The binder covers a patch of the DUF2845 domain-containing protein from Marinobacterium stanieri where a short helix, several strands and nearby loops come together. This surface mixes aromatic and aliphatic side chains with charges of both signs.

Target sequence: MRLVTAVSTAILAAAVSLPATAASVRIDNKIISTGKPASELSSLGRRTYSEMGRVCKRPSNSSCSDSRSGWGRIYQFSKDGRSFTAHVYDGTIVYIKENR

The binder is a nanobody, which starts as: EVQLVESGGGLVQTGDSLRLSCAASGSIDSINEAAWFRQAPGKQRELVARVDTSGSIKYADFAKVRFTISRDTAKQTVYLQMSSLRPEDTAVYYCAVFDDWRNYWGQGTQVTVSS

The two are predicted to dock like this:
């Protein structure tokens, strides 16, 4: 005679991933964020620098390995005494900050 | 919309020369920078040469003696003259054009150098 059946209640552990921290800047009532199309960079004013360079392939607020990098563009902008840096890969903003 | 069409690739022998062409079509106001890249099987894509509107040119180390980038602004065409080709130059060669905020890539042209 075998005792049957422990009903195991599986507690569903929702894996709470920390949300990816999107880097963003705010200007003229707009928020320009990583993950957005590069055309949104036109809101940052005059482009003061543009160079081809290796950048992260995906939105990142930190450095990435060479295998996660590719050929993109590095920009700087100036508007109303403020200055910004942005990187673009494959048409997408992958890094953005306001310079001090 | 801009499309880039590469041509001039093919199978050649060691020591041969090839001229790659990249023609831009569509509405493009200006080409701020043009470049050639290459990608060999199992390798990352690497810069070969680039040129900007001022005529400033930069070559990768492997390219600066044997390859010449040039452009014809009237035809919106960018060239890569390759000479003294070697088997290690075997790769897909990609044209890239940068116009303001937009980056355009061609689909690539195969260059194969036999020994």
């Amino acid at each position: 005679m075998r005792l049957v059946t422990a009903v195991s209640t599986a507690i569903l552990a929702a894996a709470v991933s920390l949300p990816a921290t999107a880097a963003s800047v705010r200007i003229d009532n707009k928020i320009i964020s990583t993950g957005k199309p590069a055309s949104e960079l036109s809101s940052l004013g005059r482009r003061t620098y543009s160079e081809m360079g290796r950048v992260c392939k995906r939105p990142s607020n930190s450095s990435c390995s060479d295998s996660r990098s590719g050929w993109g563009r590095i920009y700087q902008f100036s508007k109303d005494g403020r200055s910004f840096t942005a990187h673009v890969y494959d048409g997408t903003i992958v890094y953005i900050k306001e310079n001090r | 919309e801009v499309q880039l069409v590469e041509s001039g690739g093919g199978l050649v022998q060691t020591g041969d020369s090839l001229r790659l062409s990249c023609a831009a079509s569509g509405s493009i106001d200006s080409i701020n920078e043009a470049a050639w890249f290459r990608q060999a099987p199992g390798k990352q894509r690497e810069l070969v040469a680039r040129v900007d509107t001022s005529g400033s040119i930069k070559y990768a180390d492997f390219a600066k003696v044997r390859f010449t980038i040039s452009r014809d602004t009237a035809k919106q065409t960018v060239y890569l003259q390759m000479s003294s080709l070697r088997p290690e130059d075997t790769a897909v060669y990609y044209c890239a054009v940068f116009d303001d905020w937009r980056n355009y890539w061609g689909q690539g042209t195969q260059v194969t150098v036999s020994s």

Residues are numbered sequentially along each chain, not by an antibody convention. All structures and binding changes here come from computational assessment of predicted interfaces, and none is measured. Each step alters the baseline, the best design so far, and is compared with it.

At the start, the nanobody's binding loops (CDR1, CDR2 and CDR3) and its framework all touch the target. The framework contributes Phe37, which rests against target Met52 and Trp71, and Arg45, whose backbone hydrogen-bonds to Trp71.

## Step 1: positions 33, 50 and 100

Changing glutamate 33 to valine in CDR1, arginine 50 to methionine in CDR2 and aspartate 100 to serine in CDR3 is predicted to destabilize the complex. In the baseline, Glu33 and Asp100 form salt bridges with target Arg73 and Arg47 respectively, while Arg50 lies against target Met52. The variant cannot be placed reliably on the target. Losing these charge pairs may matter, but no single change can be blamed.

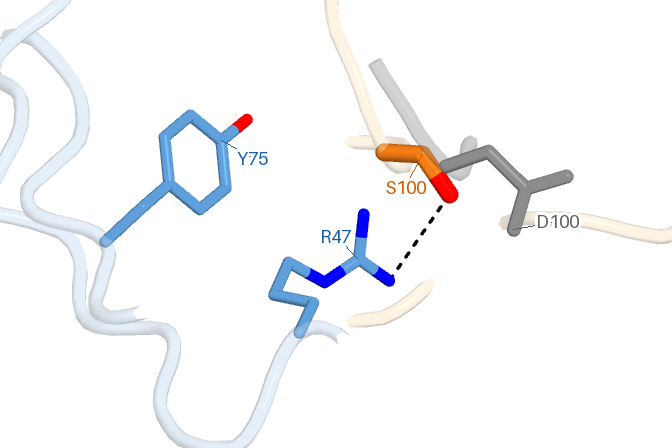
Aspartate 100 to serine beside target Arg47 and Tyr75, with the old side chain gray, the new one orange and target residues blue. Only one of the repeated predictions is pictured each time, with dashes for its possible hydrogen bonds; the text follows the consensus of the predictions, so the two can differ.

## Step 2: position 33

Glutamate 33 to tryptophan is predicted to be harmless, though no improvement. The glutamate touches target Met52 and pairs with Arg73, whereas the indole ring lies against Ser50, Glu51 and Arg73. Broader packing may compensate for the lost salt bridge. The baseline keeps Glu33.

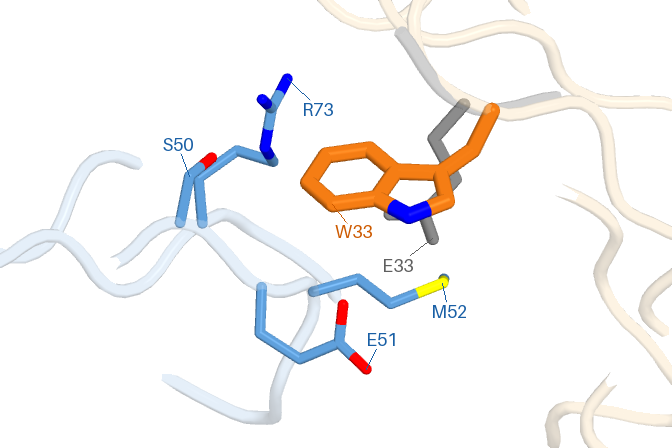
Glutamate 33 to tryptophan, with target Ser50, Glu51, Met52 and Arg73.

## Step 3: positions 100, 101 and 103

Three CDR3 changes, aspartate 100 to serine, tryptophan 101 to serine and asparagine 103 to aspartate, are together predicted to be harmful. Baseline Trp101 nestles among target Leu41, Ser42, Arg47, Tyr75 and Phe77, while Asn103 only grazes Arg73. No dependable pose emerges for the variant, which gives up both a large ring and Asp100's salt bridge. Their separate effects are unresolved.

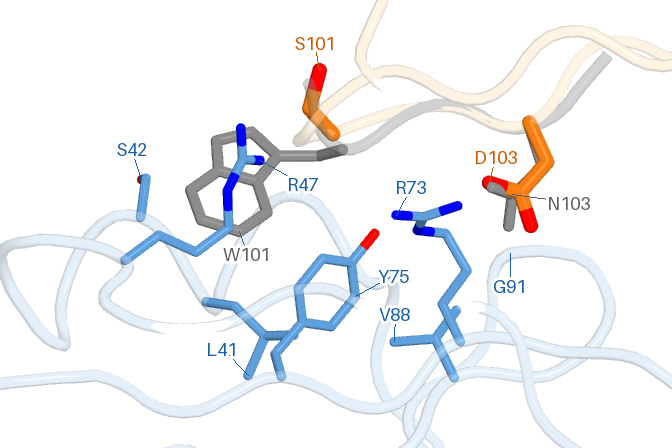
Tryptophan 101 to serine and asparagine 103 to aspartate, laid onto the earlier design's pose near target Leu41, Arg47, Arg73 and Tyr75.

## Step 4: position 98

In CDR3, phenylalanine 98 to aspartate is predicted to stabilize the complex. The phenyl ring lies against target Met52 and Arg73. Aspartate stays against Arg73 and adds a salt bridge, suggesting that a complementary charge is worth more here than a hydrophobic ring.

The neighbors adjust too. Binder Ala96 reaches target Met52 and binder Arg102 pairs with target Asp90, while Asp100 loses its backbone hydrogen bond to target Tyr75 and Trp101 leaves target Ser42. Asp98 enters the baseline.

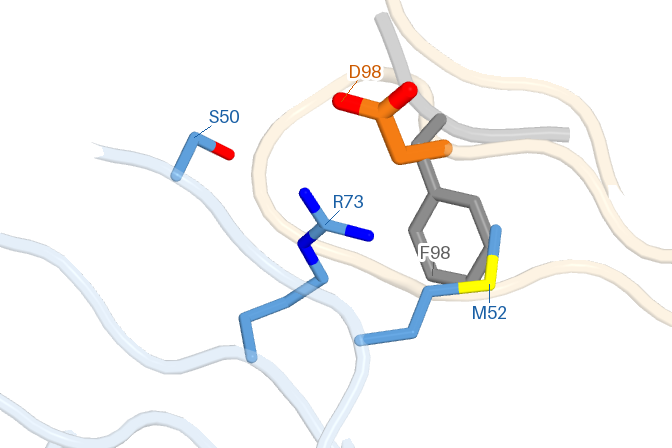
Phenylalanine 98 to aspartate, with target Ser50, Met52 and Arg73.

## Step 5: position 103

Asparagine 103 to aspartate, now made alone, is predicted to be harmful. In this baseline the asparagine touches target Met52 and hydrogen-bonds to Arg73 and to the backbone of Trp71 and Gly72. Aspartate keeps the Met52 contact but trades those bonds for a salt bridge with Arg73, and binder Glu33 and Ala35 slip off Met52. A carboxylate cannot donate hydrogen bonds as an amide does, and with these neighbors the exchange appears to be a poor one.

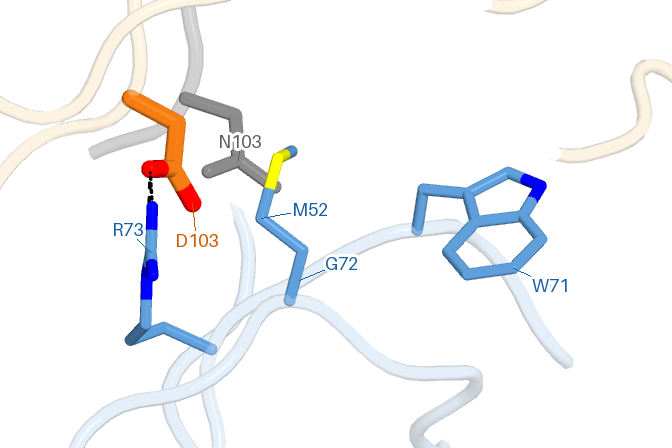
Asparagine 103 to aspartate, with target Met52, Trp71, Gly72 and Arg73.

## Step 6: position 101

A large destabilization is predicted for tryptophan 101 to tyrosine. The indole occupies a pocket between the target's helix (Ala38, Ser39 and Leu41) and its strands (Arg47, Tyr75 and Phe77). With tyrosine, the nanobody's placement becomes uncertain. A smaller, more polar ring plausibly fills this space less well.

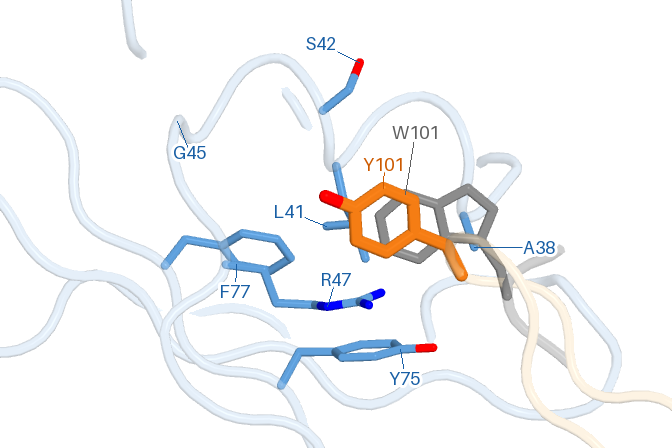
Tryptophan 101 to tyrosine, with target Ala38, Leu41, Arg47, Tyr75 and Phe77.

## Step 7: position 101

Tryptophan 101 to serine is predicted to be very harmful. Serine offers only a short polar stub where the indole spans from target Ala38 and Leu41 to Tyr75 and Phe77, and again there is no trustworthy pose. Together with step 6, this suggests that the pocket anchors the interface.

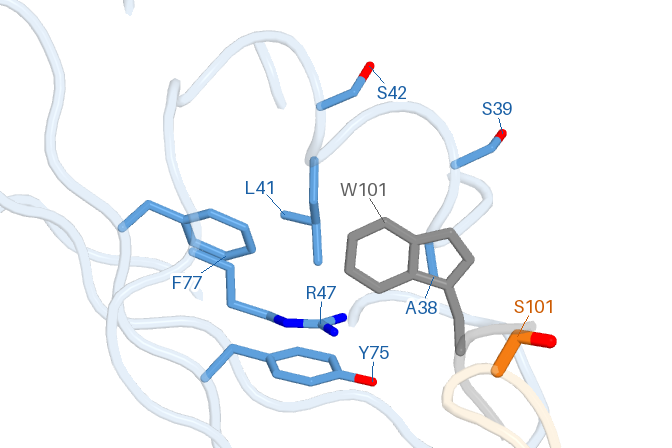
Tryptophan 101 to serine, with target Ala38, Ser39, Leu41, Tyr75 and Phe77.

## Step 8: position 102

Arginine 102 to lysine, in CDR3, is predicted to be helpful. Arginine lies against target Asp90 and Gly91, engaging Asp90 through a salt bridge and a hydrogen bond to its backbone. Lysine keeps only the packing against Asp90, so the local contacts do not explain the gain. Binder Glu33 and Arg50 both come to rest against target Glu51, which may reflect a better fit elsewhere. The baseline now carries Asp98 and Lys102.

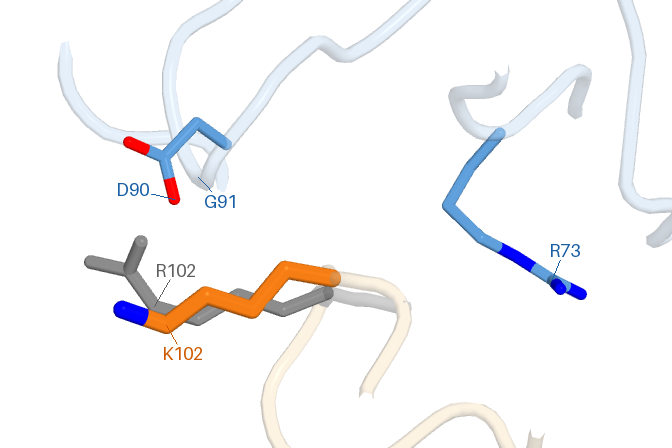
Arginine 102 to lysine, with target Arg73, Asp90 and Gly91.

## Step 9: positions 96, 98 and 101

Combining alanine 96 to valine, aspartate 98 to leucine and tryptophan 101 to tyrosine, all in CDR3, is predicted to destabilize the complex severely. Ala96 had touched target Met52, Asp98 had paired with target Arg73, and Trp101 had filled the pocket. The variant has no convincing pose. Tyrosine alone could account for this, given step 6, so little is learned about valine or leucine.

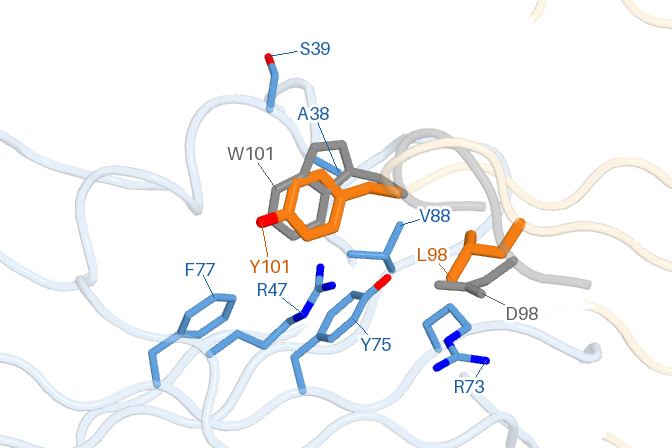
Tryptophan 101 to tyrosine and aspartate 98 to leucine, near target Ala38, Arg73, Tyr75 and Phe77.

## Step 10: positions 58, 101 and 103

Lysine 58 to tyrosine in CDR2, with tryptophan 101 to serine and asparagine 103 to aspartate, is predicted to do great harm. The changes remove Lys58's salt-bridging charge opposite target Glu51, the ring in the pocket, and the amide that bonds to target Trp71 and Gly72. No reliable arrangement is found. Since the latter two changes are each unfavorable alone in earlier steps, Tyr58 cannot be judged.

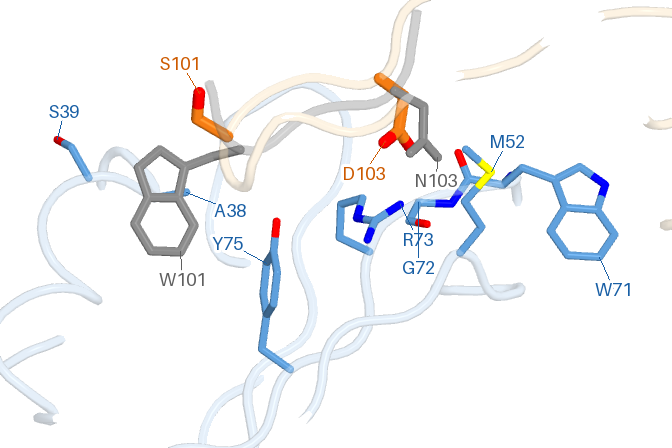
Tryptophan 101 to serine and asparagine 103 to aspartate, overlaid on the earlier design's pose near target Ala38, Trp71, Arg73 and Tyr75.

## Step 11: position 103

With Lys102 in place, asparagine 103 to aspartate is predicted to destabilize the complex strongly. As in step 5, a salt bridge with target Arg73 replaces the amide's hydrogen bonds, but now the side chain also leaves Met52. Binder Glu33 loses its contact with target Glu51 and its hydrogen bond to the Met52 backbone. These further losses may explain the heavier penalty.

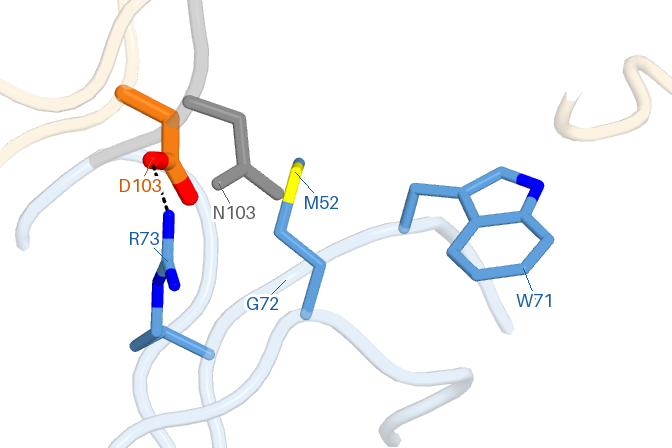
Asparagine 103 to aspartate, beside target Met52, Trp71, Gly72 and Arg73.

## Step 12: position 101

On this baseline, tryptophan 101 to tyrosine is predicted to be very harmful. This time a pose is available: tyrosine retains target Ala38, Leu41, Tyr75 and Phe77 and adds Arg47, but misses Ser39. Farther off, binder Glu33 shifts its contacts and binder Arg45 loses its backbone hydrogen bond to target Trp71. Touching many of the same residues apparently does not reproduce the indole's fit.

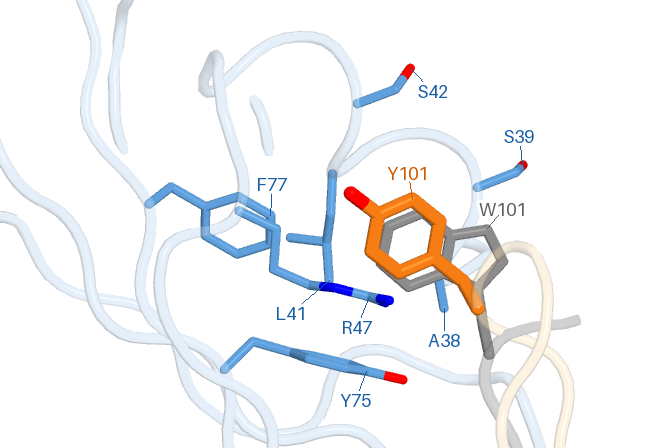
Tryptophan 101 to tyrosine, among target Ala38, Ser39, Leu41, Arg47, Tyr75 and Phe77.

## Step 13: positions 99, 102 and 103

Aspartate 99 to phenylalanine, lysine 102 to arginine and asparagine 103 to aspartate, all in CDR3, are together predicted to stabilize the complex. Arg102 restores the salt bridge with target Asp90 and the contact with Gly91. Asp103 stays on target Met52 and exchanges hydrogen bonds for a salt bridge with Arg73. Against these gains, binder Lys58 loses its pairing with target Glu51, and binder Glu33 sits close to that residue's like charge. All three changes enter the baseline.

This design differs from the unfavorable step 5 variant only at position 99, which points to Phe99 as the deciding difference. Yet neither residue there contacts the target consistently, so contacts do not explain it. Phenylalanine may reshape the loop or relieve crowding among its negative charges.

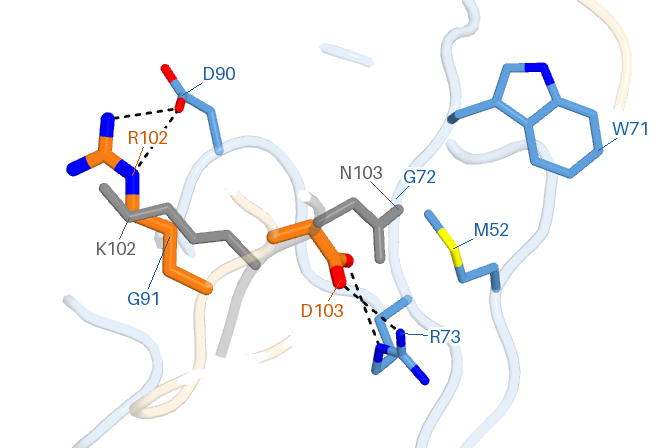
Asparagine 103 to aspartate and lysine 102 to arginine, with target Met52, Arg73, Asp90 and Gly91.

## Step 14: positions 50, 98 and 103

Making arginine 50 to leucine, aspartate 98 to leucine and aspartate 103 to asparagine together is predicted to be harmful. Leu50 touches target Met52 instead of pairing with Glu51. Leu98 and Asn103 both lie against target Arg73 without balancing its charge, although Asn103 hydrogen-bonds to the Gly72 backbone. Packing seems an inadequate replacement for the salt bridges, but the cost cannot be divided among the changes.

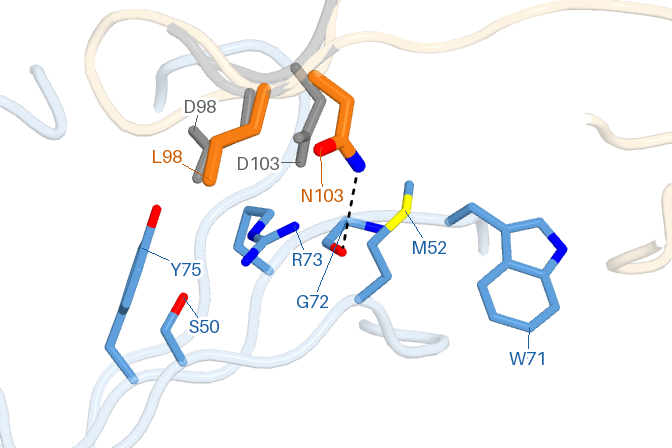
Aspartate 103 to asparagine and aspartate 98 to leucine, with target Met52, Gly72 and Arg73.

## Step 15: positions 50, 101 and 103

A severe destabilization is predicted when arginine 50 to lysine accompanies tryptophan 101 to leucine and aspartate 103 to asparagine. Baseline Arg50 and Asp103 pair with target Glu51 and Arg73, and Trp101 occupies the pocket. The variant's position on the target is unresolved. Leucine is hydrophobic but lacks the indole's broad face, making it a likely, though unisolated, cause.

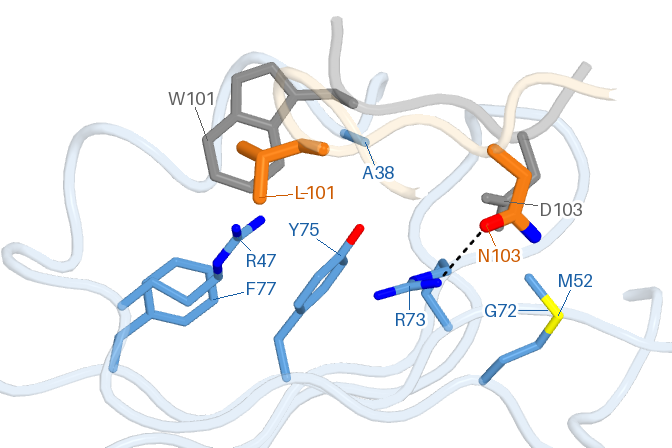
Tryptophan 101 to leucine and aspartate 103 to asparagine, near target Ala38, Met52, Arg73, Tyr75 and Phe77.

## Step 16: positions 29, 101 and 102

Aspartate 29 to phenylalanine in CDR1, tryptophan 101 to tyrosine and arginine 102 to glycine are jointly predicted to be very harmful. Asp29 has no lasting contact with the target, whereas glycine removes the side chain that pairs with target Asp90. No credible pose results. The smaller ring at 101 may be sufficient cause, leaving the other changes undecided.

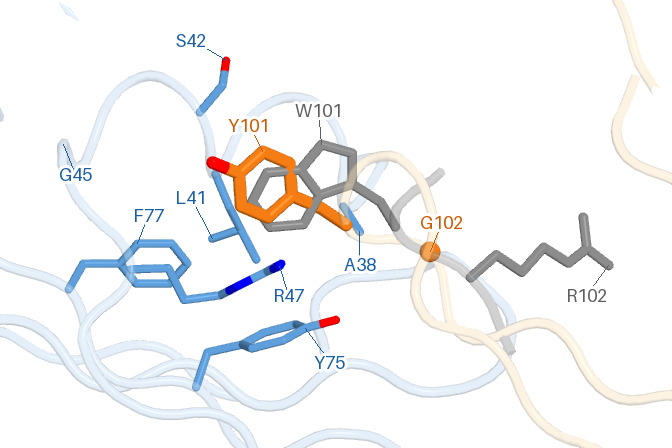
Tryptophan 101 to tyrosine and arginine 102 to glycine, near target Ala38, Leu41, Tyr75 and Phe77.

## Step 17: position 101

Made alone, tryptophan 101 to tyrosine is predicted to destabilize this complex greatly. Tyrosine reaches target Ala38, Leu41, Ser42, Tyr75 and Phe77 but again misses Ser39. Binder Asp98 switches its salt bridge from target Arg73 to Arg47, and binder Arg102 stops packing against target Asp90. The smaller ring may seat the loop differently, disturbing its neighbors.

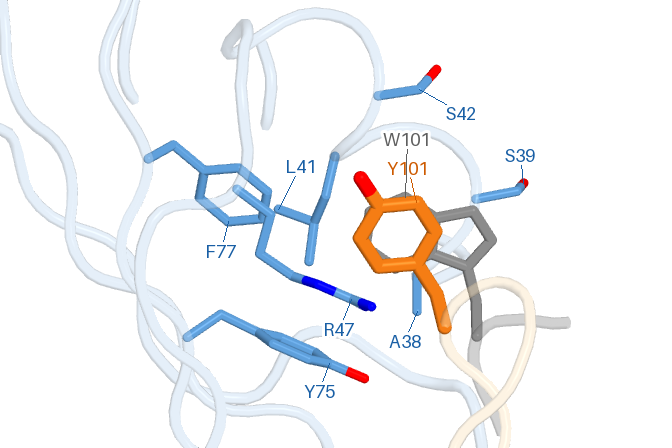
Tryptophan 101 to tyrosine, surrounded by target Ala38, Ser39, Leu41, Ser42, Tyr75 and Phe77.

## The resulting design

The best design overall is that of step 13: EVQLVESGGGLVQTGDSLRLSCAASGSIDSINEAAWFRQAPGKQRELVARVDTSGSIKYADFAKVRFTISRDTAKQTVYLQMSSLRPEDTAVYYCAVDFDWRDYWGQGTQVTVSS

It differs from the start by phenylalanine 98 to aspartate, aspartate 99 to phenylalanine and asparagine 103 to aspartate. It is predicted to form a far more stable complex than the starting nanobody, although confidence in its modelled interface is only moderate.

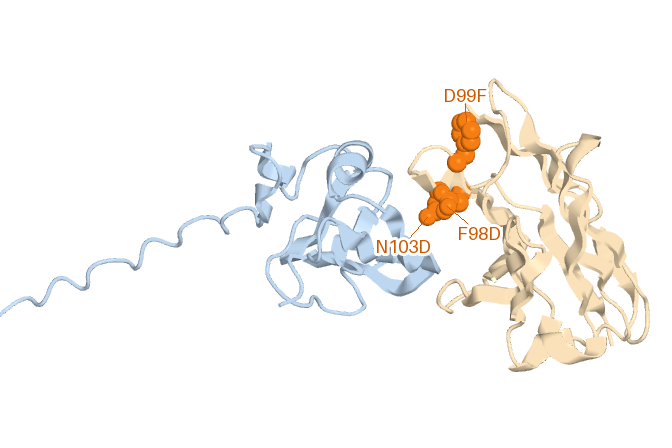
The whole final complex, with the target pale blue, the binder pale orange and side chains that differ from the start as orange spheres.

## What this target wants from a binder

Above all, the predictions favor tryptophan at binder position 101, filling the pocket formed by target Ala38, Ser39, Leu41, Ser42, Tyr75 and Phe77. Around it they favor complementary charges: aspartate at 98 facing target Arg73, and a basic side chain at 102 beside target Asp90. The best design also pairs binder Arg50 with target Glu51 and covers target Met52 and Trp71 with framework Phe37 and Trp105, though these contacts are not tested individually. Position 33 accepts either glutamate or tryptophan.

Position 103 depends on its neighbors. The predictions favor asparagine while position 99 is aspartate, and aspartate succeeds only in the company of Phe99 and Arg102. They argue against smaller side chains at 101, even aromatic tyrosine, against removing several salt bridges at once, and against assuming that any new salt bridge outweighs the hydrogen bonds it displaces.